# Mutations in a minibinder against 4-oxalocrotonate tautomerase

The binder covered a surface formed mostly by loops on 4-oxalocrotonate tautomerase from Alphaproteobacteria, where aromatic and aliphatic side chains lay among charged ones. All structures and outcomes came from computational prediction, and none was confirmed by experiment.

Target sequence: MPSVRIVTGEWARDRCTELIEAVQAAMVSTIKIPDWDRDITVDVYDATRRAVPTGKSDRFTRVEIKLFSGRSIEAKRALYRAIVDNLAALGVPELETKIILVEVPTPNWGLRGGIAGSEIEIGFKLDV

Starting binder: GKTALEKLNELMKEAIEDGNKEIIELIWDIYDYFSMKGDNPDEEEFDKYVEKARKVLEEERARR

Predicted structure:
């Protein structure tokens, strides 16, 4: 269910797949999603189209994650650490990763061709 | 033993190999339903749904 946007600079133009795999792996290991639950986009901007915080480099990277509400703070902390570590292995300095979680209530997800997430039914009843 | 999610992951791989779009969508329904429960879905209930989906996949395989 997580929907992810990774925003970074030109250093990553030929490395977008590595960024996708790094963030996906962090989510798999810390918030226990299966690897087939993948919705990640990478936006690469040159310096004419983005400003970075003062003192940060072209490697500054923002990871925006929308997910269902209900994860514990412990799960969130583990997720942040895993993302920072995985991106550091790709060359994003640890102090240049910014992570934003947006918790979205289940009625605000349109899934399955236009069904609210809170209204999804499993194709057979549990009573069996 | 394997968790319900681990079993569901195995079932997804098999459903993809089989090209069974109906089972793939059933797996997504089960996953989405239980992921809305936050960190602590009812594991027994989750496992029951996964085992039922396994039976449906096996029945489809037997008809082929």
């Amino acid at each position: 269910m997580p929907s992810v946007r990774i925003v970074t600079g030109e250093w990553a133009r030929d490395r977008c797949t590595e960024l996708i795999e790094a963030v996906q792996a962090a989510m798999v290991s810390t918030i226990k999603i299966p690897d087939w639950d993948r919705d990640i986009t990478v936006d690469v901007y040159d310096a004419t189209r983005r400003a970075v915080p003062t003192g940060k480099s072209d490697r500054f990277t923002r990871v925006e994650i929308k997910l269902f509400s209900g994860r514990s703070i412990e799960a969130k902390r583990a997720l942040y650490r895993a993302i920072v570590d995985n991106l550091a292995a790709l060359g994003v300095p640890e102090l240049e990763t910014k992570i934003i979680l947006v918790e979205v209530p289940t009625p605000n997800w349109g899934l399955r061709g236009g069904i609210a997430g809170s209204e999804i039914e499993i194709g057979f009843k549990l009573d069996v | 033993g394997k968790t319900a999610l681990e079993k569901l992951n195995e079932l997804m791989k098999e459903a993809i190999e089989d090209g069974n779009k109906e089972i793939i969508e059933l797996i997504w329904d089960i996953y989405d339903y239980f992921s809305m429960k936050g960190d602590n879905p009812d594991e027994e209930e989750f496992d029951k749904y996964v085992e039922k989906a396994r039976k449906v996949l096996e029945e489809e395989r037997a008809r082929r």

The 64-residue binder had three helices. Helix 1 lay against target K32 and W36, helix 2 spanned target W36, F68, R112 and I122, and helix 3 met the target's C-terminal tail. Each variant was made from the best design so far, the incumbent, and compared with it. Residues belong to the binder unless assigned to the target.

(1) E25D, D39L and Y49F together scored level with the incumbent and were not kept. In the loop after helix 2, D39 had formed a salt bridge with target R71 and hydrogen bonds with target S72, whereas leucine only rested against target G70 and R71. F49 preserved the tyrosine's contacts with the tail, and D25 made no steady contact.

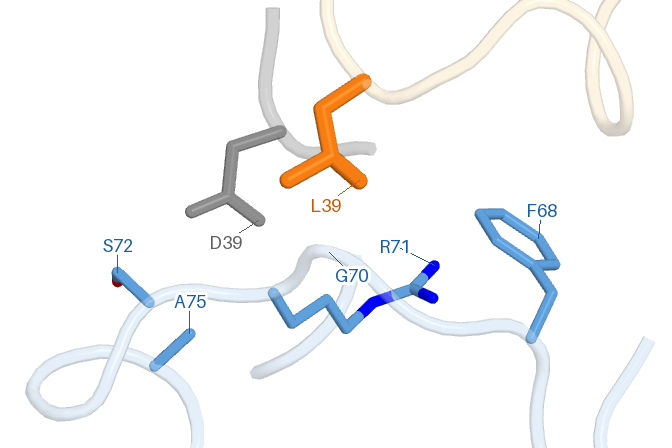
D39L beside target G70, R71 and S72, with the old side chain gray, the new one orange and target residues blue. Dashes in these pictures mark polar contacts in a single prediction; only those that persist from model to model count as bonds in the text.

(2) D29Y, Y33M and E45M left the modelled interaction about as strong, so the incumbent stayed. Y29 traded a salt bridge with target R112 for packing and hydrogen bonds to the backbone of target I120 and F124. M33 shifted along the tail, while M45 lost target L126. Gains and losses may have cancelled.

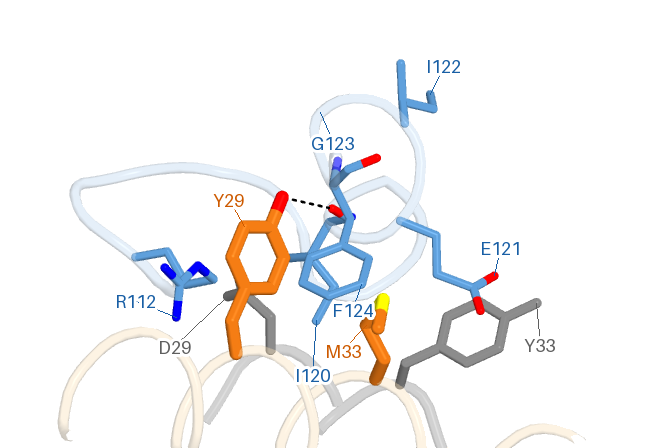
D29Y and Y33M with target R112 and I120 to F124.

(3) The variant carrying W28M, S35V and D39Q scored below the incumbent. W28 in helix 2 had lain against target W36, D37 and R112, a patch that methionine only grazed. V35 still met target F68, and Q39 lost the salt bridge. Since variant 1 had tolerated losing that bridge, the missing indole or the new valine seemed likelier causes.

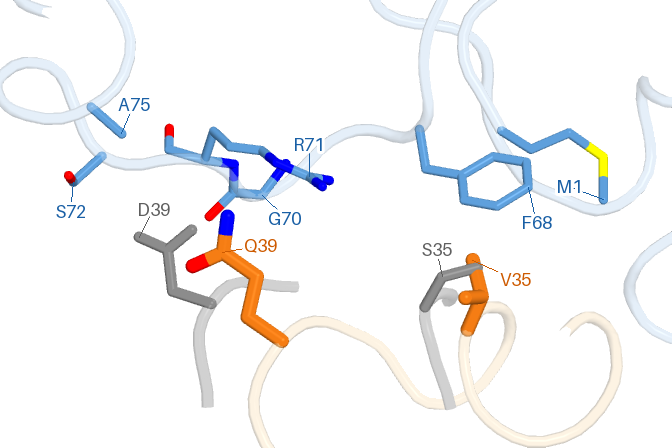
D39Q and S35V near target F68, G70 and R71.

(4) With E25D and I30P, the modelled interaction got weaker. D25 stayed peripheral, while proline gave up the contact between I30 and target I122. Proline lacks a backbone amide hydrogen and may also have disturbed helix 2.

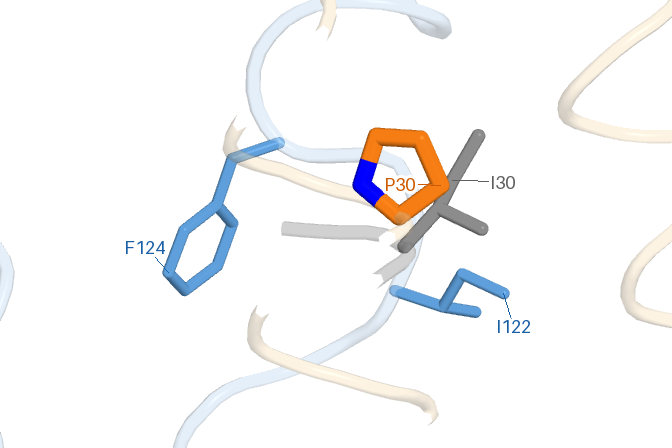
I30P beside target I122 and F124.

(5) N9L and M36W scored far below the incumbent. N9 had donated or accepted a hydrogen bond at target W36, and M36 had fitted among target F68, T106 and G117. The variant could not be placed reliably, so its contacts were unknown. Losing the polar group or crowding the methionine site could each have contributed.

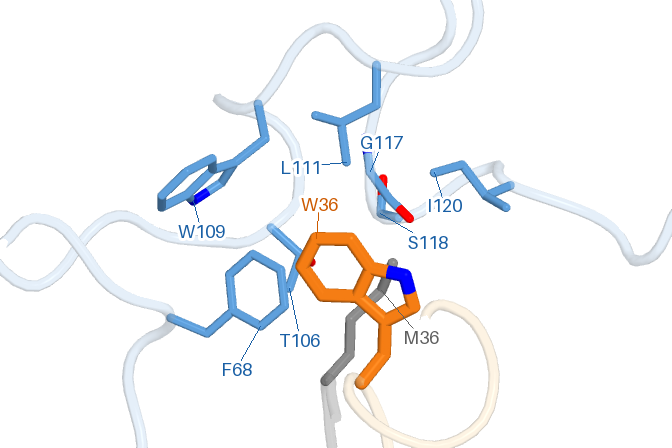
M36W among target F68, T106 and G117.

(6) I30Y with K52F weakened the modelled interaction. Y30 still reached target I122, but F52 in helix 3 lost the lysine's hydrogen bond to the backbone of target K125. Contacts also shifted along helix 2, suggesting that the rings altered how the binder sat.

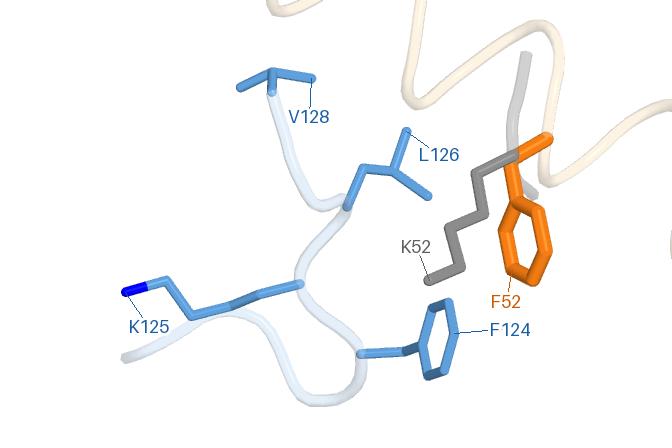
K52F with target F124, K125 and L126.

(7) D29I and Y33W made no appreciable difference and were dropped. I29 replaced the salt bridge to target R112 with packing against that arginine and target I122, while W33 met target I122 as tyrosine had. A charge at position 29 therefore appeared dispensable.

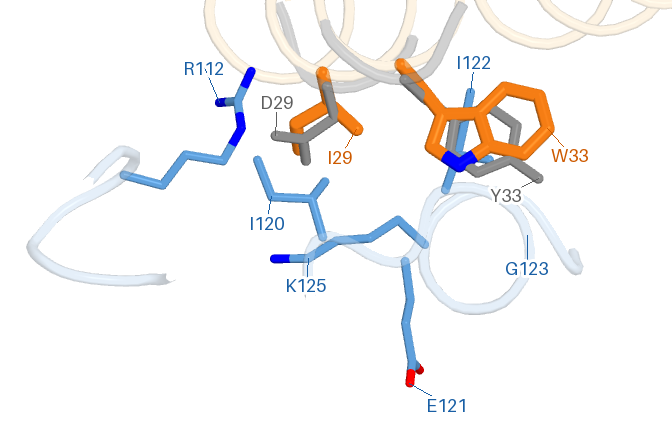
D29I and Y33W near target R112 and I122.

(8) Y31L and D32S scored on a par with the incumbent, which remained. L31 kept the packing against target P34, W36 and D37 without the hydrogen bond to the aspartate. S32 lost a salt bridge to target R112 and merely brushed target M1, F68 and I120. Neither polar link seemed essential.

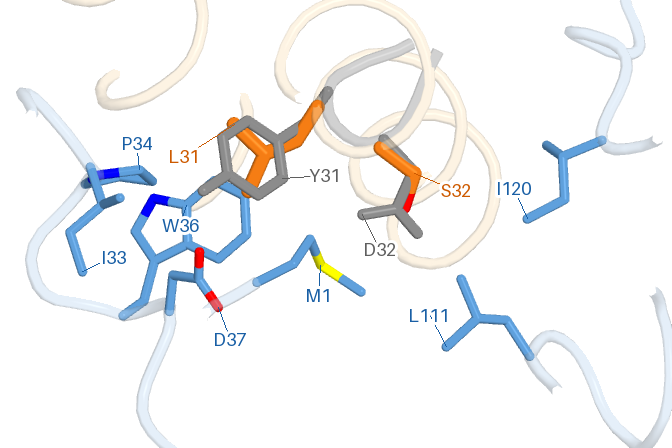
Y31L and D32S with target M1, P34, W36 and D37.

(9) After L5F and Y33F, the modelled interaction was essentially unchanged, and neither was retained. F5 in helix 1 extended its reach from target K32 to target I33 and P34 without evident benefit. F33 held target I122, a contact that apparently needed no hydroxyl.

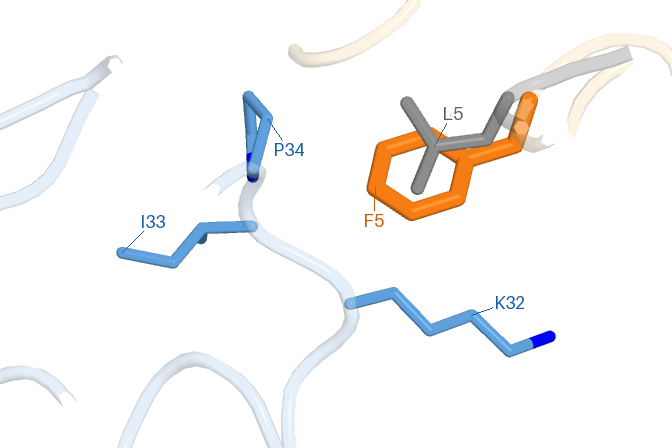
L5F beside target K32, I33 and P34.

(10) E25Q and D39E roughly matched the incumbent without replacing it. Q25 remained at the fringe of target R112. E39 kept the negative charge and lay against target R71, yet lost the salt bridge and hydrogen bonds, again suggesting that these contributed little.

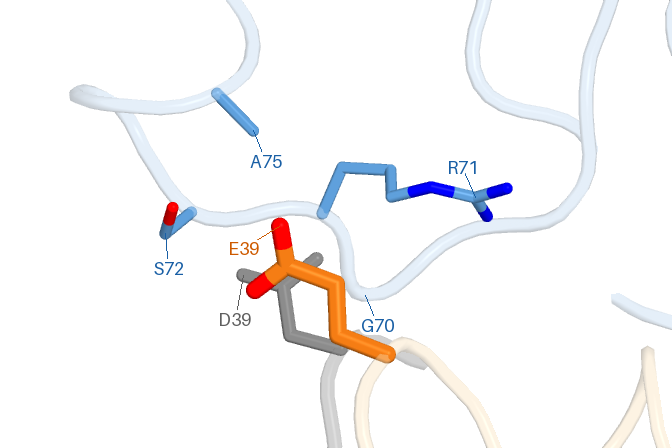
D39E near target R71 and S72.

(11) L5M and D32V scored above the incumbent, and both were carried forward. M5 moved from target K32 to target P34. V32 exchanged the salt bridge with target R112 for packing against target M1 and F68, which serine had only brushed. A nonpolar side chain plausibly suited these hydrophobic neighbours, although neither mutation was tested alone.

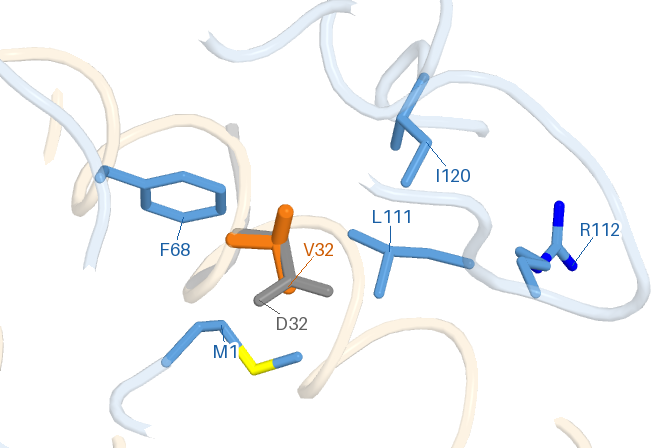
D32V among target M1, F68 and R112.

(12) The modelled interaction became much weaker with W28R and M36Y. Arginine lost nearly all the tryptophan's packing against target M1, W36 and D37. Y36 kept the methionine's partners and added a hydrogen bond to the backbone of target G117. As in variant 3, the contacts pointed toward the lost indole, though a cost of bulk at position 36 remained possible.

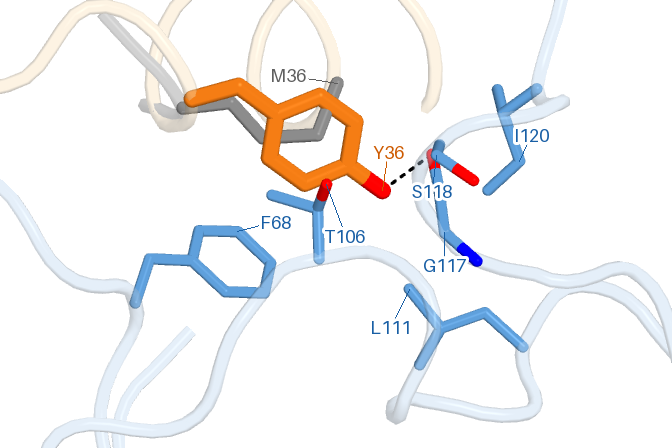
M36Y with target F68, T106 and G117.

(13) I30L and Y31V scored below the incumbent. L30 still touched target I122. V31, however, lost target P34 and D37 and the hydrogen bond to the backbone of target M1. Leucine had been tolerated there, so valine may have been too short or less suited to the helix.

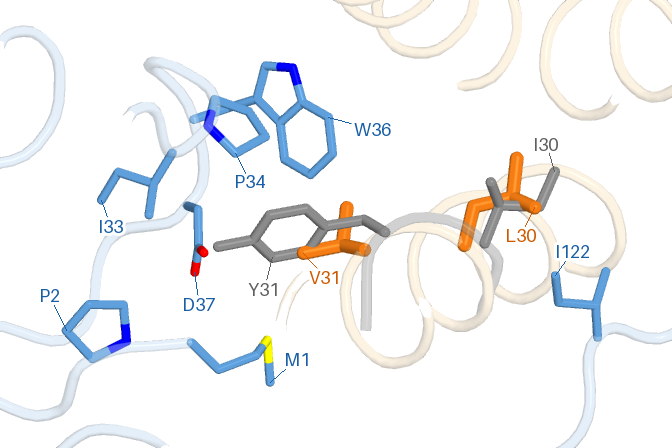
Y31V and I30L near target M1, P34, W36, D37 and I122.

(14) M12D combined with V56A gave a weaker modelled interaction. D12 in helix 1 still lay against target W36, but a carboxylate is costly to desolvate beside an aromatic ring. In helix 3, alanine retained little of the valine's contact with target L126. Either change could have been responsible.

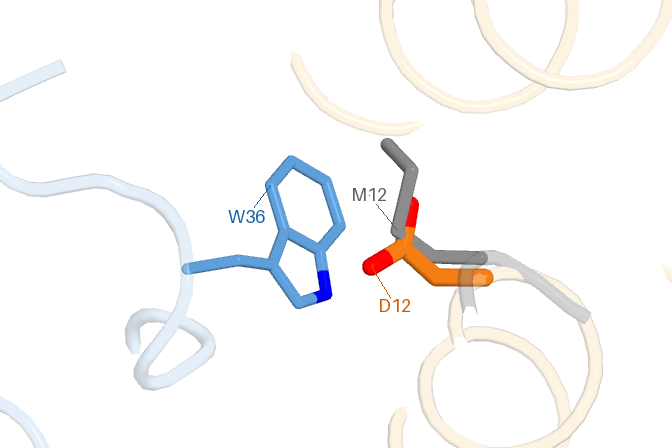
M12D beside target W36.

(15) F34L and E60D also scored below the incumbent. F34 had only skimmed target I122, and neither new residue made steady contact with the target. The interface contacts did not explain this result.

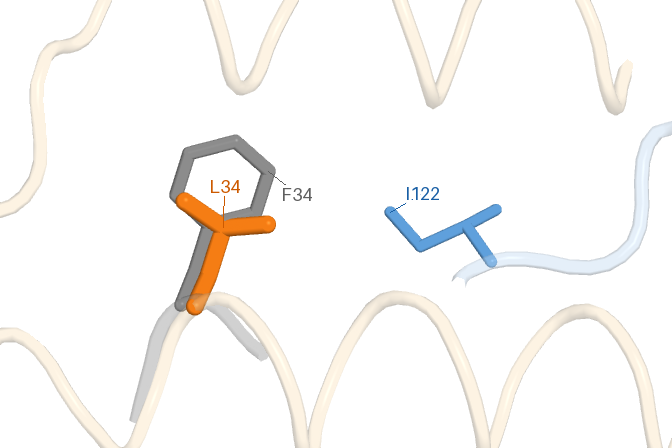
F34L near target I122.

(16) With E22D and S35D, the modelled interaction got stronger, and this variant became the incumbent. D35 stayed against target F68 while gaining a hydrogen bond to the backbone of target M1 and a salt bridge with target R71, which D39 relinquished. Position 22 had no steady contact before or after, making D35 the likelier contributor, though it was not isolated.

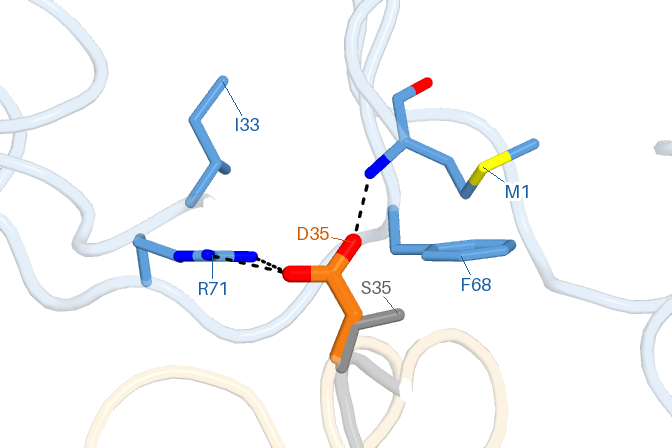
S35D among target M1, F68 and R71.

(17) Y31N and Y33S scored about even with the incumbent and were set aside. N31 lost target M1 but preserved packing against target P34 and W36 and the hydrogen bond to target D37. S33 still reached target I122. Neither position appeared to require a ring.

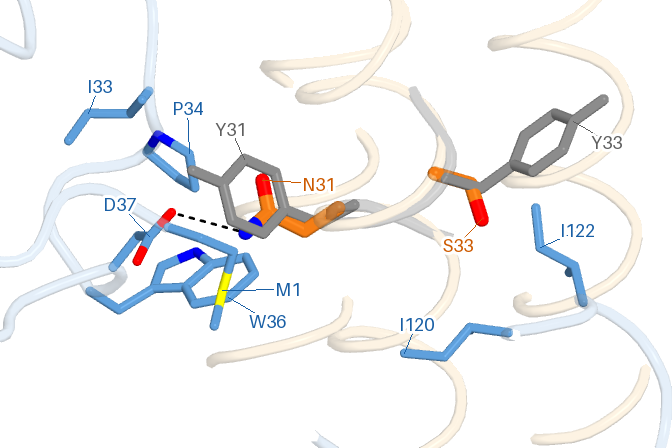
Y31N and Y33S with target P34, W36, D37 and I122.

(18) E25D, D29L and Y31N strengthened the modelled interaction, and all were kept. L29 gave up the salt bridge but lay against target R112, I122 and K125. N31 behaved as in variant 17, and D25 remained marginal. Along the tail, L26, Y49 and K52 lost target F124, while L26 gained target L126. The new leucine packing may have helped, but tyrosine and isoleucine at position 29 had brought no gain in other combinations, so shape or context probably mattered.

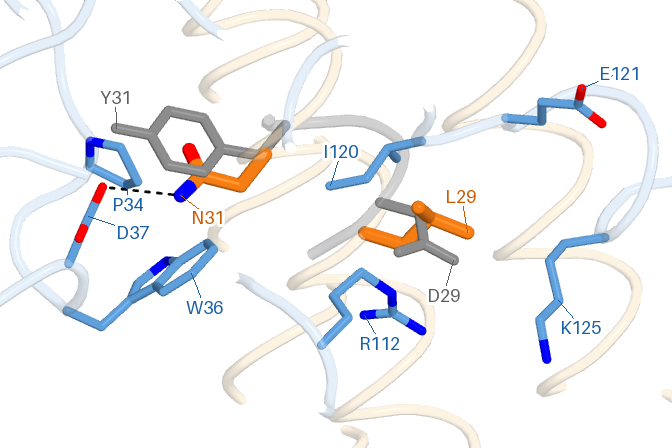
Y31N and D29L near target W36, D37, R112 and K125.

Variant 18 was the best design overall. It carried L5M, E22D, E25D, D29L, Y31N, D32V and S35D, scored far above the start, and had a confidently predicted interface.

Final binder: GKTAMEKLNELMKEAIEDGNKDIIDLIWLINVYFDMKGDNPDEEEFDKYVEKARKVLEEERARR

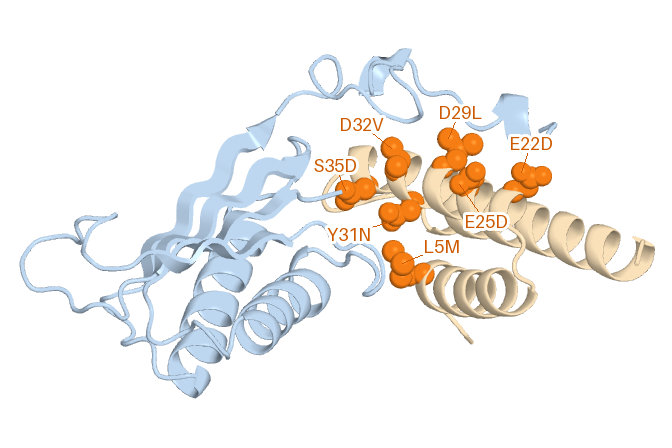
The final complex, with the target pale blue, the binder pale orange and side chains that differ from the start as orange spheres.

The predictions favored an interface carried by helix 2, although each preference was inferred from mutations made in groups. Around target W36, they favored tryptophan at position 28, methionine at 12, and a residue at 31 able to reach target P34 and D37 as well, such as asparagine. Near target M1 and F68, they favored a small nonpolar side chain at 32, a flexible methionine at 36, and an aspartate at 35 that paired with target R71. Leucine at 29 and isoleucine at 30 met target I122, while helix 3 covered the rest of the tail.

Positions 33 and 39 accepted varied side chains, and the starting salt bridges to target R112 were dispensable. The predictions disfavored variants that replaced W28, I30 or F34, put a large aromatic residue at 36, or introduced valine at 31 or aspartate at 12.